# Refining a nanobody against a Pinisolibacter Hpt domain protein

On the Hpt domain-containing protein from Pinisolibacter, this nanobody covers a surface of helices and adjoining loops, where hydrophobic side chains lie among polar groups. All structures and binding outcomes here are computed rather than measured.

Target sequence: MNMIGVERTSGNGSDATTGFAAVGREPAPIDLIHLARQTFGSSDLERDVLTLFVQQGAGLARRIAEAANATERGEIAHRLKGSAFAVGAVRVGRLAQALESATATVEIRGLTTDLAQAVDEVERFVASLLAPAA

Starting nanobody: DVQLVESGGGLVQPGGSLRLSCAASESYLGPYYMAWYRQGPGEQRELVAVIDPDDGTQYADSVKGRFTISRDNAKNMVYLLMSNLRPEDTAVYYCNRMFHGPWGQGTQVTVSS

Modelled complex:
Amino acid sequence: MNMIGVERTSGNGSDATTGFAAVGREPAPIDLIHLARQTFGSSDLERDVLTLFVQQGAGLARRIAEAANATERGEIAHRLKGSAFAVGAVRVGRLAQALESATATVEIRGLTTDLAQAVDEVERFVASLLAPAA
Amino acid sequence: DVQLVESGGGLVQPGGSLRLSCAASESYLGPYYMAWYRQGPGEQRELVAVIDPDDGTQYADSVKGRFTISRDNAKNMVYLLMSNLRPEDTAVYYCNRMFHGPWGQGTQVTVSS
Repeated sequence: MNMIGVERTSGNGSDATTGFAAVGREPAPIDLIHLARQTFGSSDLERDVLTLFVQQGAGLARRIAEAANATERGEIAHRLKGSAFAVGAVRVGRLAQALESATATVEIRGLTTDLAQAVDEVERFVASLLAPAA
Repeated sequence: DVQLVESGGGLVQPGGSLRLSCAASESYLGPYYMAWYRQGPGEQRELVAVIDPDDGTQYADSVKGRFTISRDNAKNMVYLLMSNLRPEDTAVYYCNRMFHGPWGQGTQVTVSS
């Protein structure tokens, strides 16, 4: 009957968490499994890397938004992209990657707005994750 | 520090299921990021599942779809439901608050025919 199926389902933003729709939420700001693998399970190193990223990330995002030209924006975005993927901040990394090559003014403004939001989400997540015992 | 006791491990055949439990004797677990780790023979400890204070979860690719981390704050318990177990899941399993040791004794899971 209807053979099409697959291609007309949105390939983007798929909630592939279909097993338990109730547990399917937006990905966490940091992929903690990735981070643990990258640091070989060293909690001290994980904490250090997260802390460093949080300390630098908002500044880099602002410098991207304020860049004088595409070359400067691309260089800063490239640096943020590398740091973000290394710690598992996948959404920040993807946004930085898009900004690395973006040329249209409207696109750039949208991406930098989303990037600032994504960095803020990471900062809040890490603060909650590393909070001392109450 | 939080002192945690893991239980529920055992010997099970491939395809079987187990539910691991994690209890704290001196501290309420609700506010914390809680995690299950495992360590196979001669291997480094591996993070397999995380649950955040708002019940968001993350899983290692090797266990995604087969393992479910959950918590019951009324009982102050964290669980790992393991389904469709495989020989490579054989390990000592540890429960811990992320980044805030120390480690308990763990509970042994052995998947063998």

Numbering is sequential along each chain and follows no antibody scheme. Every edit is in the binder, and each mutant is compared with its parent, the best design so far.

## The CDR2 side of the interface

V50Y replaces binder Val50, which rests against target Leu32. The mutant is predicted to bind more weakly. Tyr50 reaches target Ile33 as well, but the binder shifts, its Gln58 loses hydrogen bonds to the target backbone, and its Tyr33 leaves target Ser128. The ring is probably too bulky to fit without displacing its neighbours.

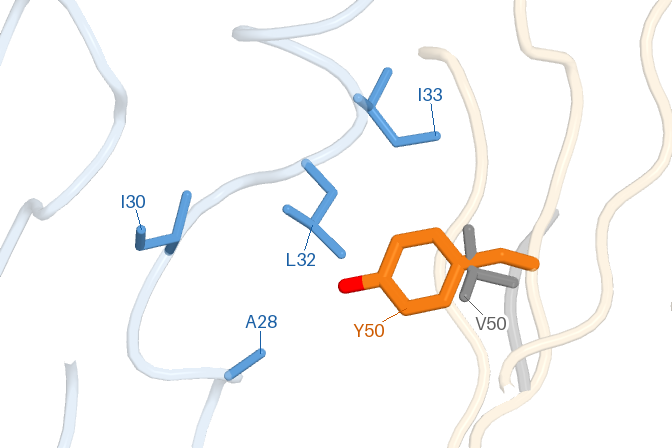
V50Y, with the old side chain in gray, the new one in orange, and target Ala28, Ile30, Leu32 and Ile33 in blue. Only one of the repeated predictions is pictured each time, with dashes for its possible hydrogen bonds; the text follows the consensus of the predictions, so the two can differ.

G56Y puts a ring on binder Gly56, which only grazes target Arg25. Predicted binding weakens. Tyr56 merely brushes target Glu7 and Arg25, apparently too little to offset the loss of contact between binder Tyr33 and target Ser128.

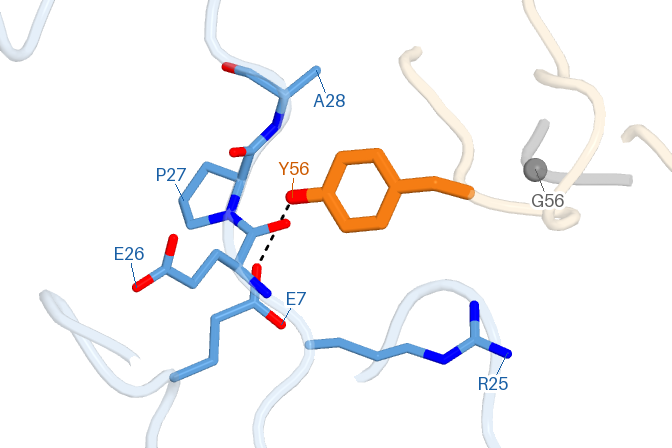
G56Y beside target Glu7 and Arg25 through Ala28.

## The target's C-terminal helix and its neighbours

Y33L and R97T come together. Binder Tyr33, in CDR1, lies against target Phe125, Ser128 and Leu129, while binder Arg97, in CDR3, hydrogen-bonds to the backbone of target Ala131. This mutant is predicted to bind far more weakly. It has no reliable placement on the target, so its contacts cannot be read, and neither edit can be singled out.

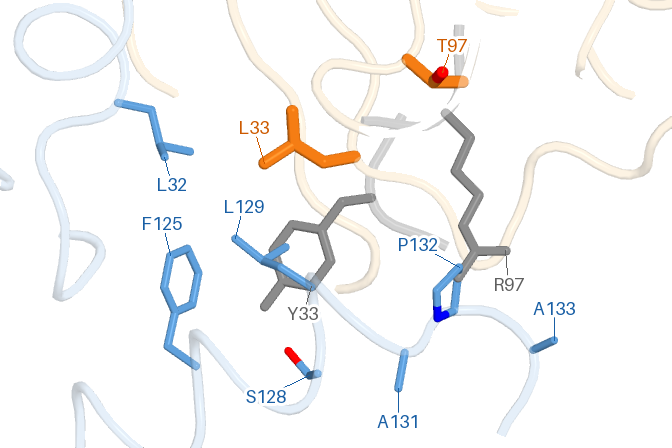
Y33L and R97T with target Leu32, Phe125, Ser128, Leu129 and Ala131.

F99M changes binder Phe99, which sits among target Ser43, Glu46, Leu50, Leu129 and Leu130 and makes a backbone hydrogen bond to target Arg47. The mutant is predicted to bind more tightly and becomes the parent. Met99 keeps that bond and most of the packing, trading Ser43 for contact with Arg47. A flexible hydrophobic chain may fit between these helices more easily than a rigid ring.

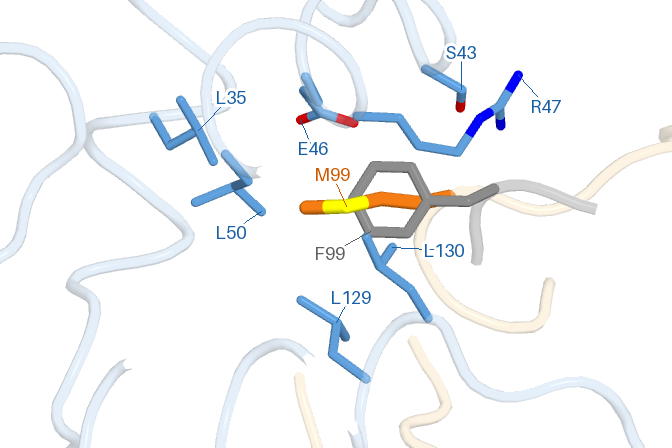
F99M among target Ser43, Glu46, Arg47, Leu50, Leu129 and Leu130.

## The target loops facing CDR1 and CDR2

Q58H alters binder Gln58, which hydrogen-bonds to the backbone of target Ile30 and Leu32 and leans on Leu32. Predicted binding is much weaker. His58 rests only on target Ala28, and binder Met99 loses its packing against target Arg47. The ring probably cannot place a donor and an acceptor where the glutamine amide does.

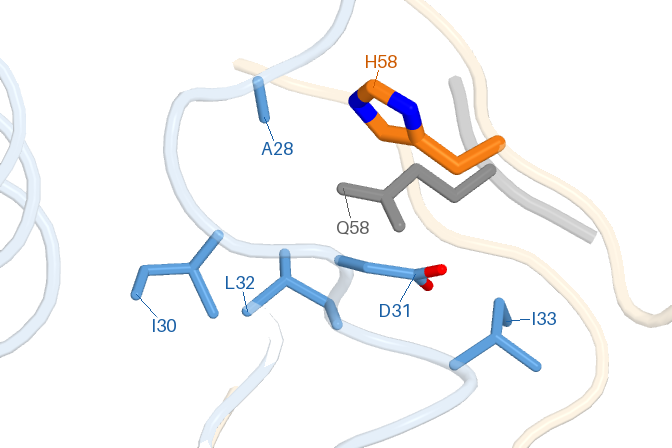
Q58H near target Ala28, Ile30 and Leu32.

Y32D swaps binder Tyr32, in faint contact with target Ala133, for a short acid. The mutant is expected to bind more weakly. Asp32 finds no lasting partner, and although binder Arg97 now meets Ala133, binder Met99 leaves target Leu50. The tyrosine may matter indirectly, by supporting the binder's loops.

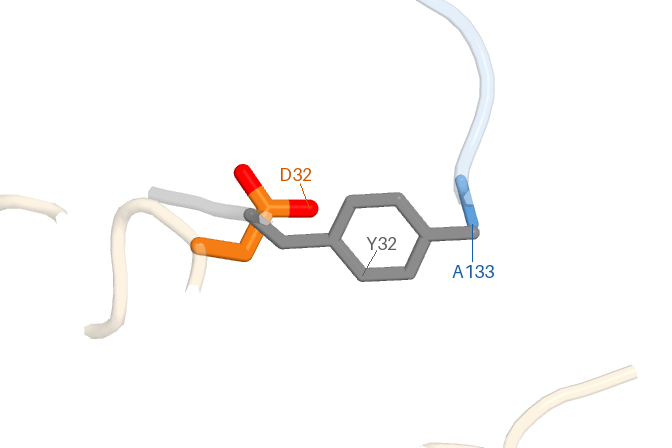
Y32D beside target Ala133.

G56Q and Q58L jointly replace binder Gly56, which skims target Arg25, and binder Gln58, with its bonds to the target backbone. Predicted binding is about the same, and the parent stays. The binder docks differently, however, with its Gln56 on target Leu52 and its Leu58 on target Asp48, Val49 and Leu52. The tie therefore does not show that leucine can do glutamine's job at the original site.

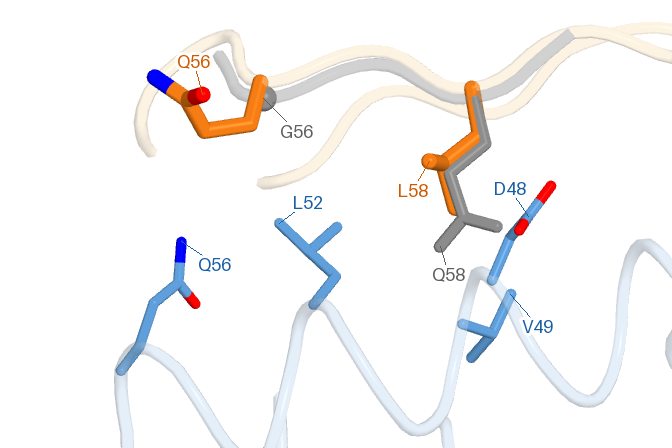
G56Q and Q58L near target Asp48, Val49 and Leu52, with the old binder laid onto the new pose.

P31G removes the ring of binder Pro31, a CDR1 residue with no stable target contact. Tighter binding is predicted, and the edit is carried forward with F99M. Gly31 only grazes target Ala133, but the binder shifts and its His100 gains a hydrogen bond to the backbone of target Leu130. Binder Arg97 loses its bond to target Ala131, and binder Met99 its packing on target Arg47 and Leu50. A freer CDR1 backbone may let the loops settle better overall.

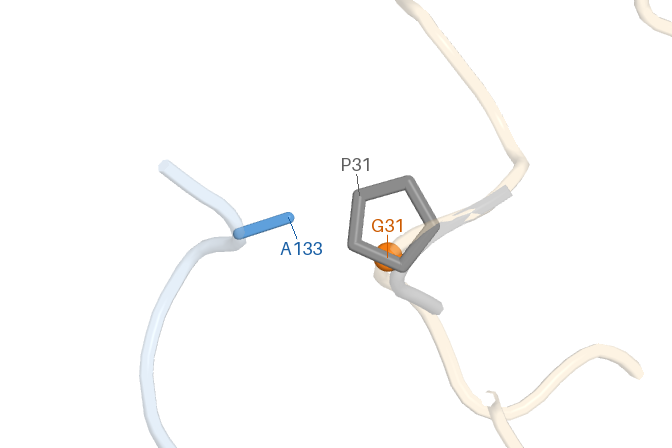
P31G beside target Ala133.

G56Y is now made on this parent, where binder Gly56 has no consistent partner. The mutant is predicted to bind more weakly. Tyr56 finds no partner either, while the binder shifts and its Met99 regains packing on target Arg47. These contacts do not explain the decline.

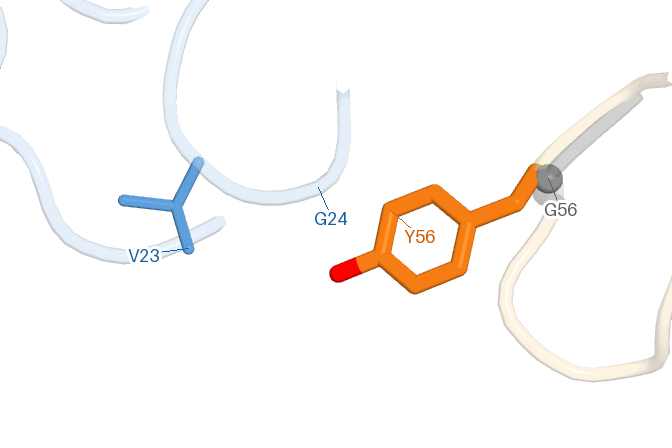
G56Y with target Val23 and Gly24.

## The Leu32 and Phe125 patch of the target and its rim

Y33F is paired with G56Y. Binder Tyr33 lies on target Phe125, Ser128 and Leu129, and binder Gly56 touches nothing steadily. The pair is predicted to bind more tightly, so both edits join the parent. Phe33 keeps those contacts and adds target Leu32, while Tyr56 brushes target Val23 and Gly24. Elsewhere, binder Met99 gains target Ser43, binder Tyr32 leaves target Ala133, and binder His100 loses a bond to target Ala131.

Since G56Y alone weakens predicted binding on the same parent, Y33F appears to make the difference, by itself or together with Tyr56. Without its hydroxyl, the ring probably suits this hydrophobic patch better.

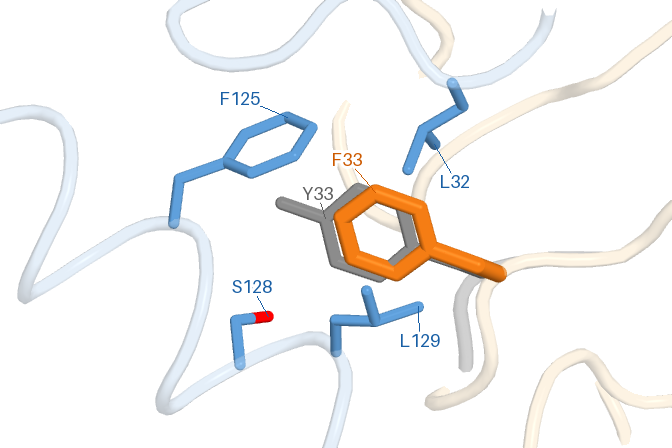
Y33F among target Leu32, Phe125, Ser128 and Leu129.

Q58N shortens binder Gln58, which touches target Ala28 and Leu32 and bonds to the backbone of Ile30 and Leu32. Predicted affinity falls sharply. Asn58 only skims target Asp31, Leu32 and Ile33, and the shifted binder's Met99 leaves target Ser43. The amide is the same, but with one carbon fewer it seems unable to reach the backbone.

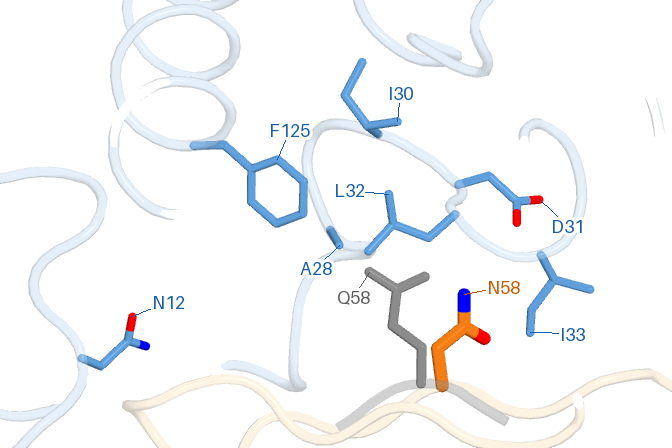
Q58N near target Ala28 and Ile30 through Ile33.

## CDR3 at the target's tail

H100R replaces binder His100, which hydrogen-bonds to the backbone of target Leu129 and Leu130 and rests on target Pro132. Weaker binding is predicted. Arg100 keeps the bonds but loses the proline contact, and as the binder shifts, its Met99 trades target Ser43 for Arg47. Histidine's compact ring may be better at bonding and packing at once.

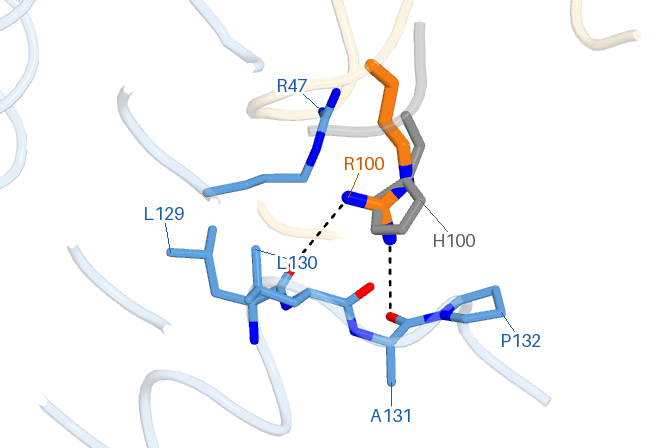
H100R with target Arg47, Leu129, Leu130 and Pro132.

## The outer edges of CDR1 and CDR2

Y56N changes binder Tyr56, which lightly touches target Val23 and Gly24. This mutant is predicted to bind far more weakly. It docks in a different way, with Asn56 against target Leu52. The tyrosine may favor the parent's placement in this background, though its faint contacts do not account for so large an effect.

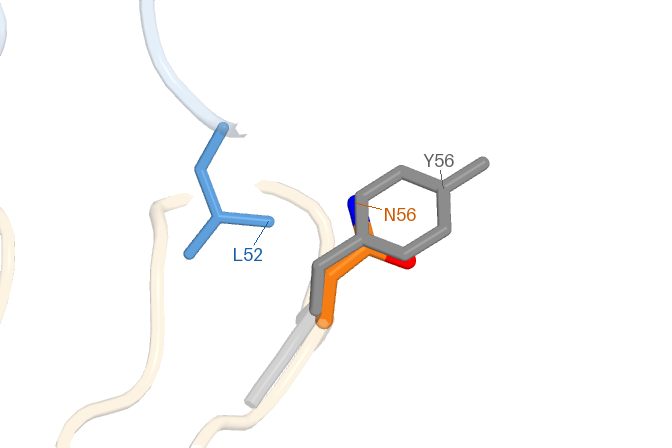
Y56N near target Leu52, with the old binder laid onto the new pose.

P53E and Y56Q replace binder Pro53, which grazes target Ser128, and that same tyrosine. Together they weaken predicted binding. Glu53 hydrogen-bonds to Ser128, while Gln56 has no lasting contact. In the shifted binder, Arg97 regains target Ala131, Met99 trades target Ser43 for Leu50, and His100 leaves target Pro132. The new hydrogen bonds apparently do not cover the losses, though the two edits cannot be separated.

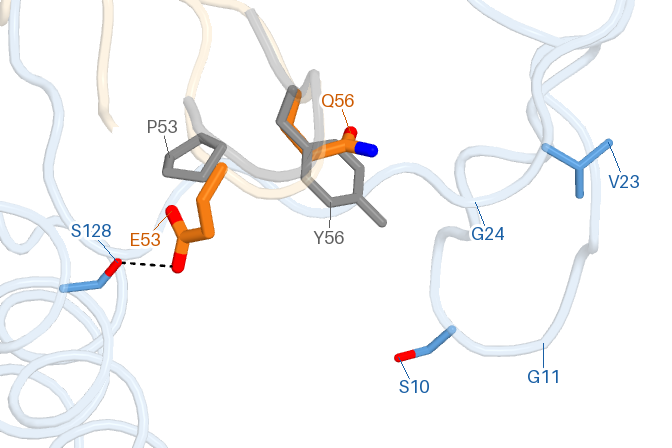
P53E and Y56Q with target Val23, Gly24 and Ser128.

G31N and Y59R alter binder Gly31 and Tyr59, which brush target Pro132 and Ile33, respectively. Predicted binding is essentially unchanged, and neither edit is kept. Asn31 grazes target Pro132 and Ala133, and Arg59 grazes Ile33. The binder shifts and its Gln58 leaves target Ala28, but both new side chains seem too peripheral to matter much.

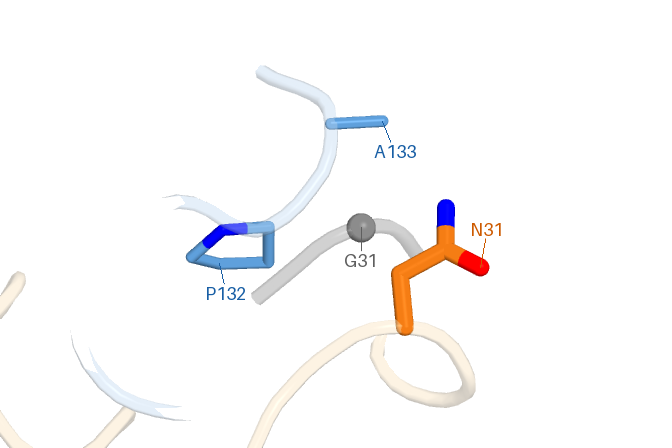
G31N beside target Pro132 and Ala133.

D55L removes the charge of binder Asp55, in slight contact with target Thr9 and Gly11. The mutant is expected to bind about as tightly as the parent, which is retained. The binder shifts and Leu55 holds no steady contact, suggesting that neither side chain contributes much here.

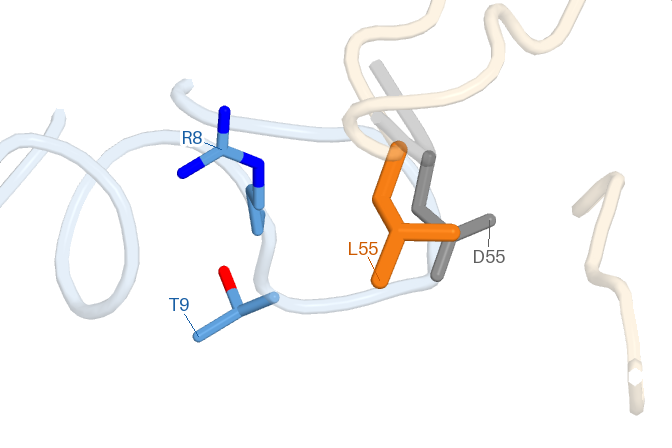
D55L near target Arg8 and Thr9.

## The whole interface

The best design carries P31G, Y33F, G56Y and F99M, and is predicted to bind far more tightly than the starting nanobody.

Final sequence: DVQLVESGGGLVQPGGSLRLSCAASESYLGGYFMAWYRQGPGEQRELVAVIDPDDYTQYADSVKGRFTISRDNAKNMVYLLMSNLRPEDTAVYYCNRMMHGPWGQGTQVTVSS

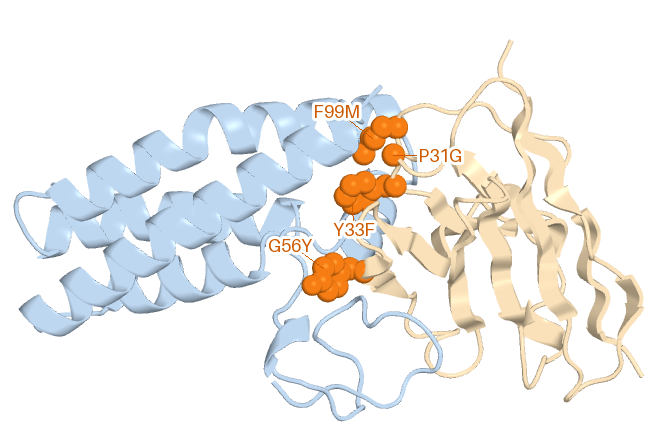
The final complex, with the target in pale blue, the binder in pale orange, and the side chains that differ from the start as orange spheres.

The predictions favor a hydrophobic centre flanked by hydrogen bonds to the target's backbone. In the centre, binder position 33 does best with phenylalanine against target Leu32, Phe125 and Leu129, and position 99 with a flexible methionine reaching target Leu129 and Leu130. Binder Leu47 and Met98, never edited, also cover target Leu32.

On one flank, binder position 58 favors an amide with glutamine's reach to the backbone of target Ile30 and Leu32. On the other, binder His100 bonds to the backbone of target Leu129 and Leu130 and joins binder Tyr32 against target Pro132. Glycine is preferred to proline at binder position 31, while tyrosine at 56 is favored only alongside Phe33.

The predictions argue against a bulky ring at binder position 50, an acid at 32, histidine or asparagine at 58, arginine at 100, asparagine in place of Tyr56, and giving up the ring at 33 together with Arg97.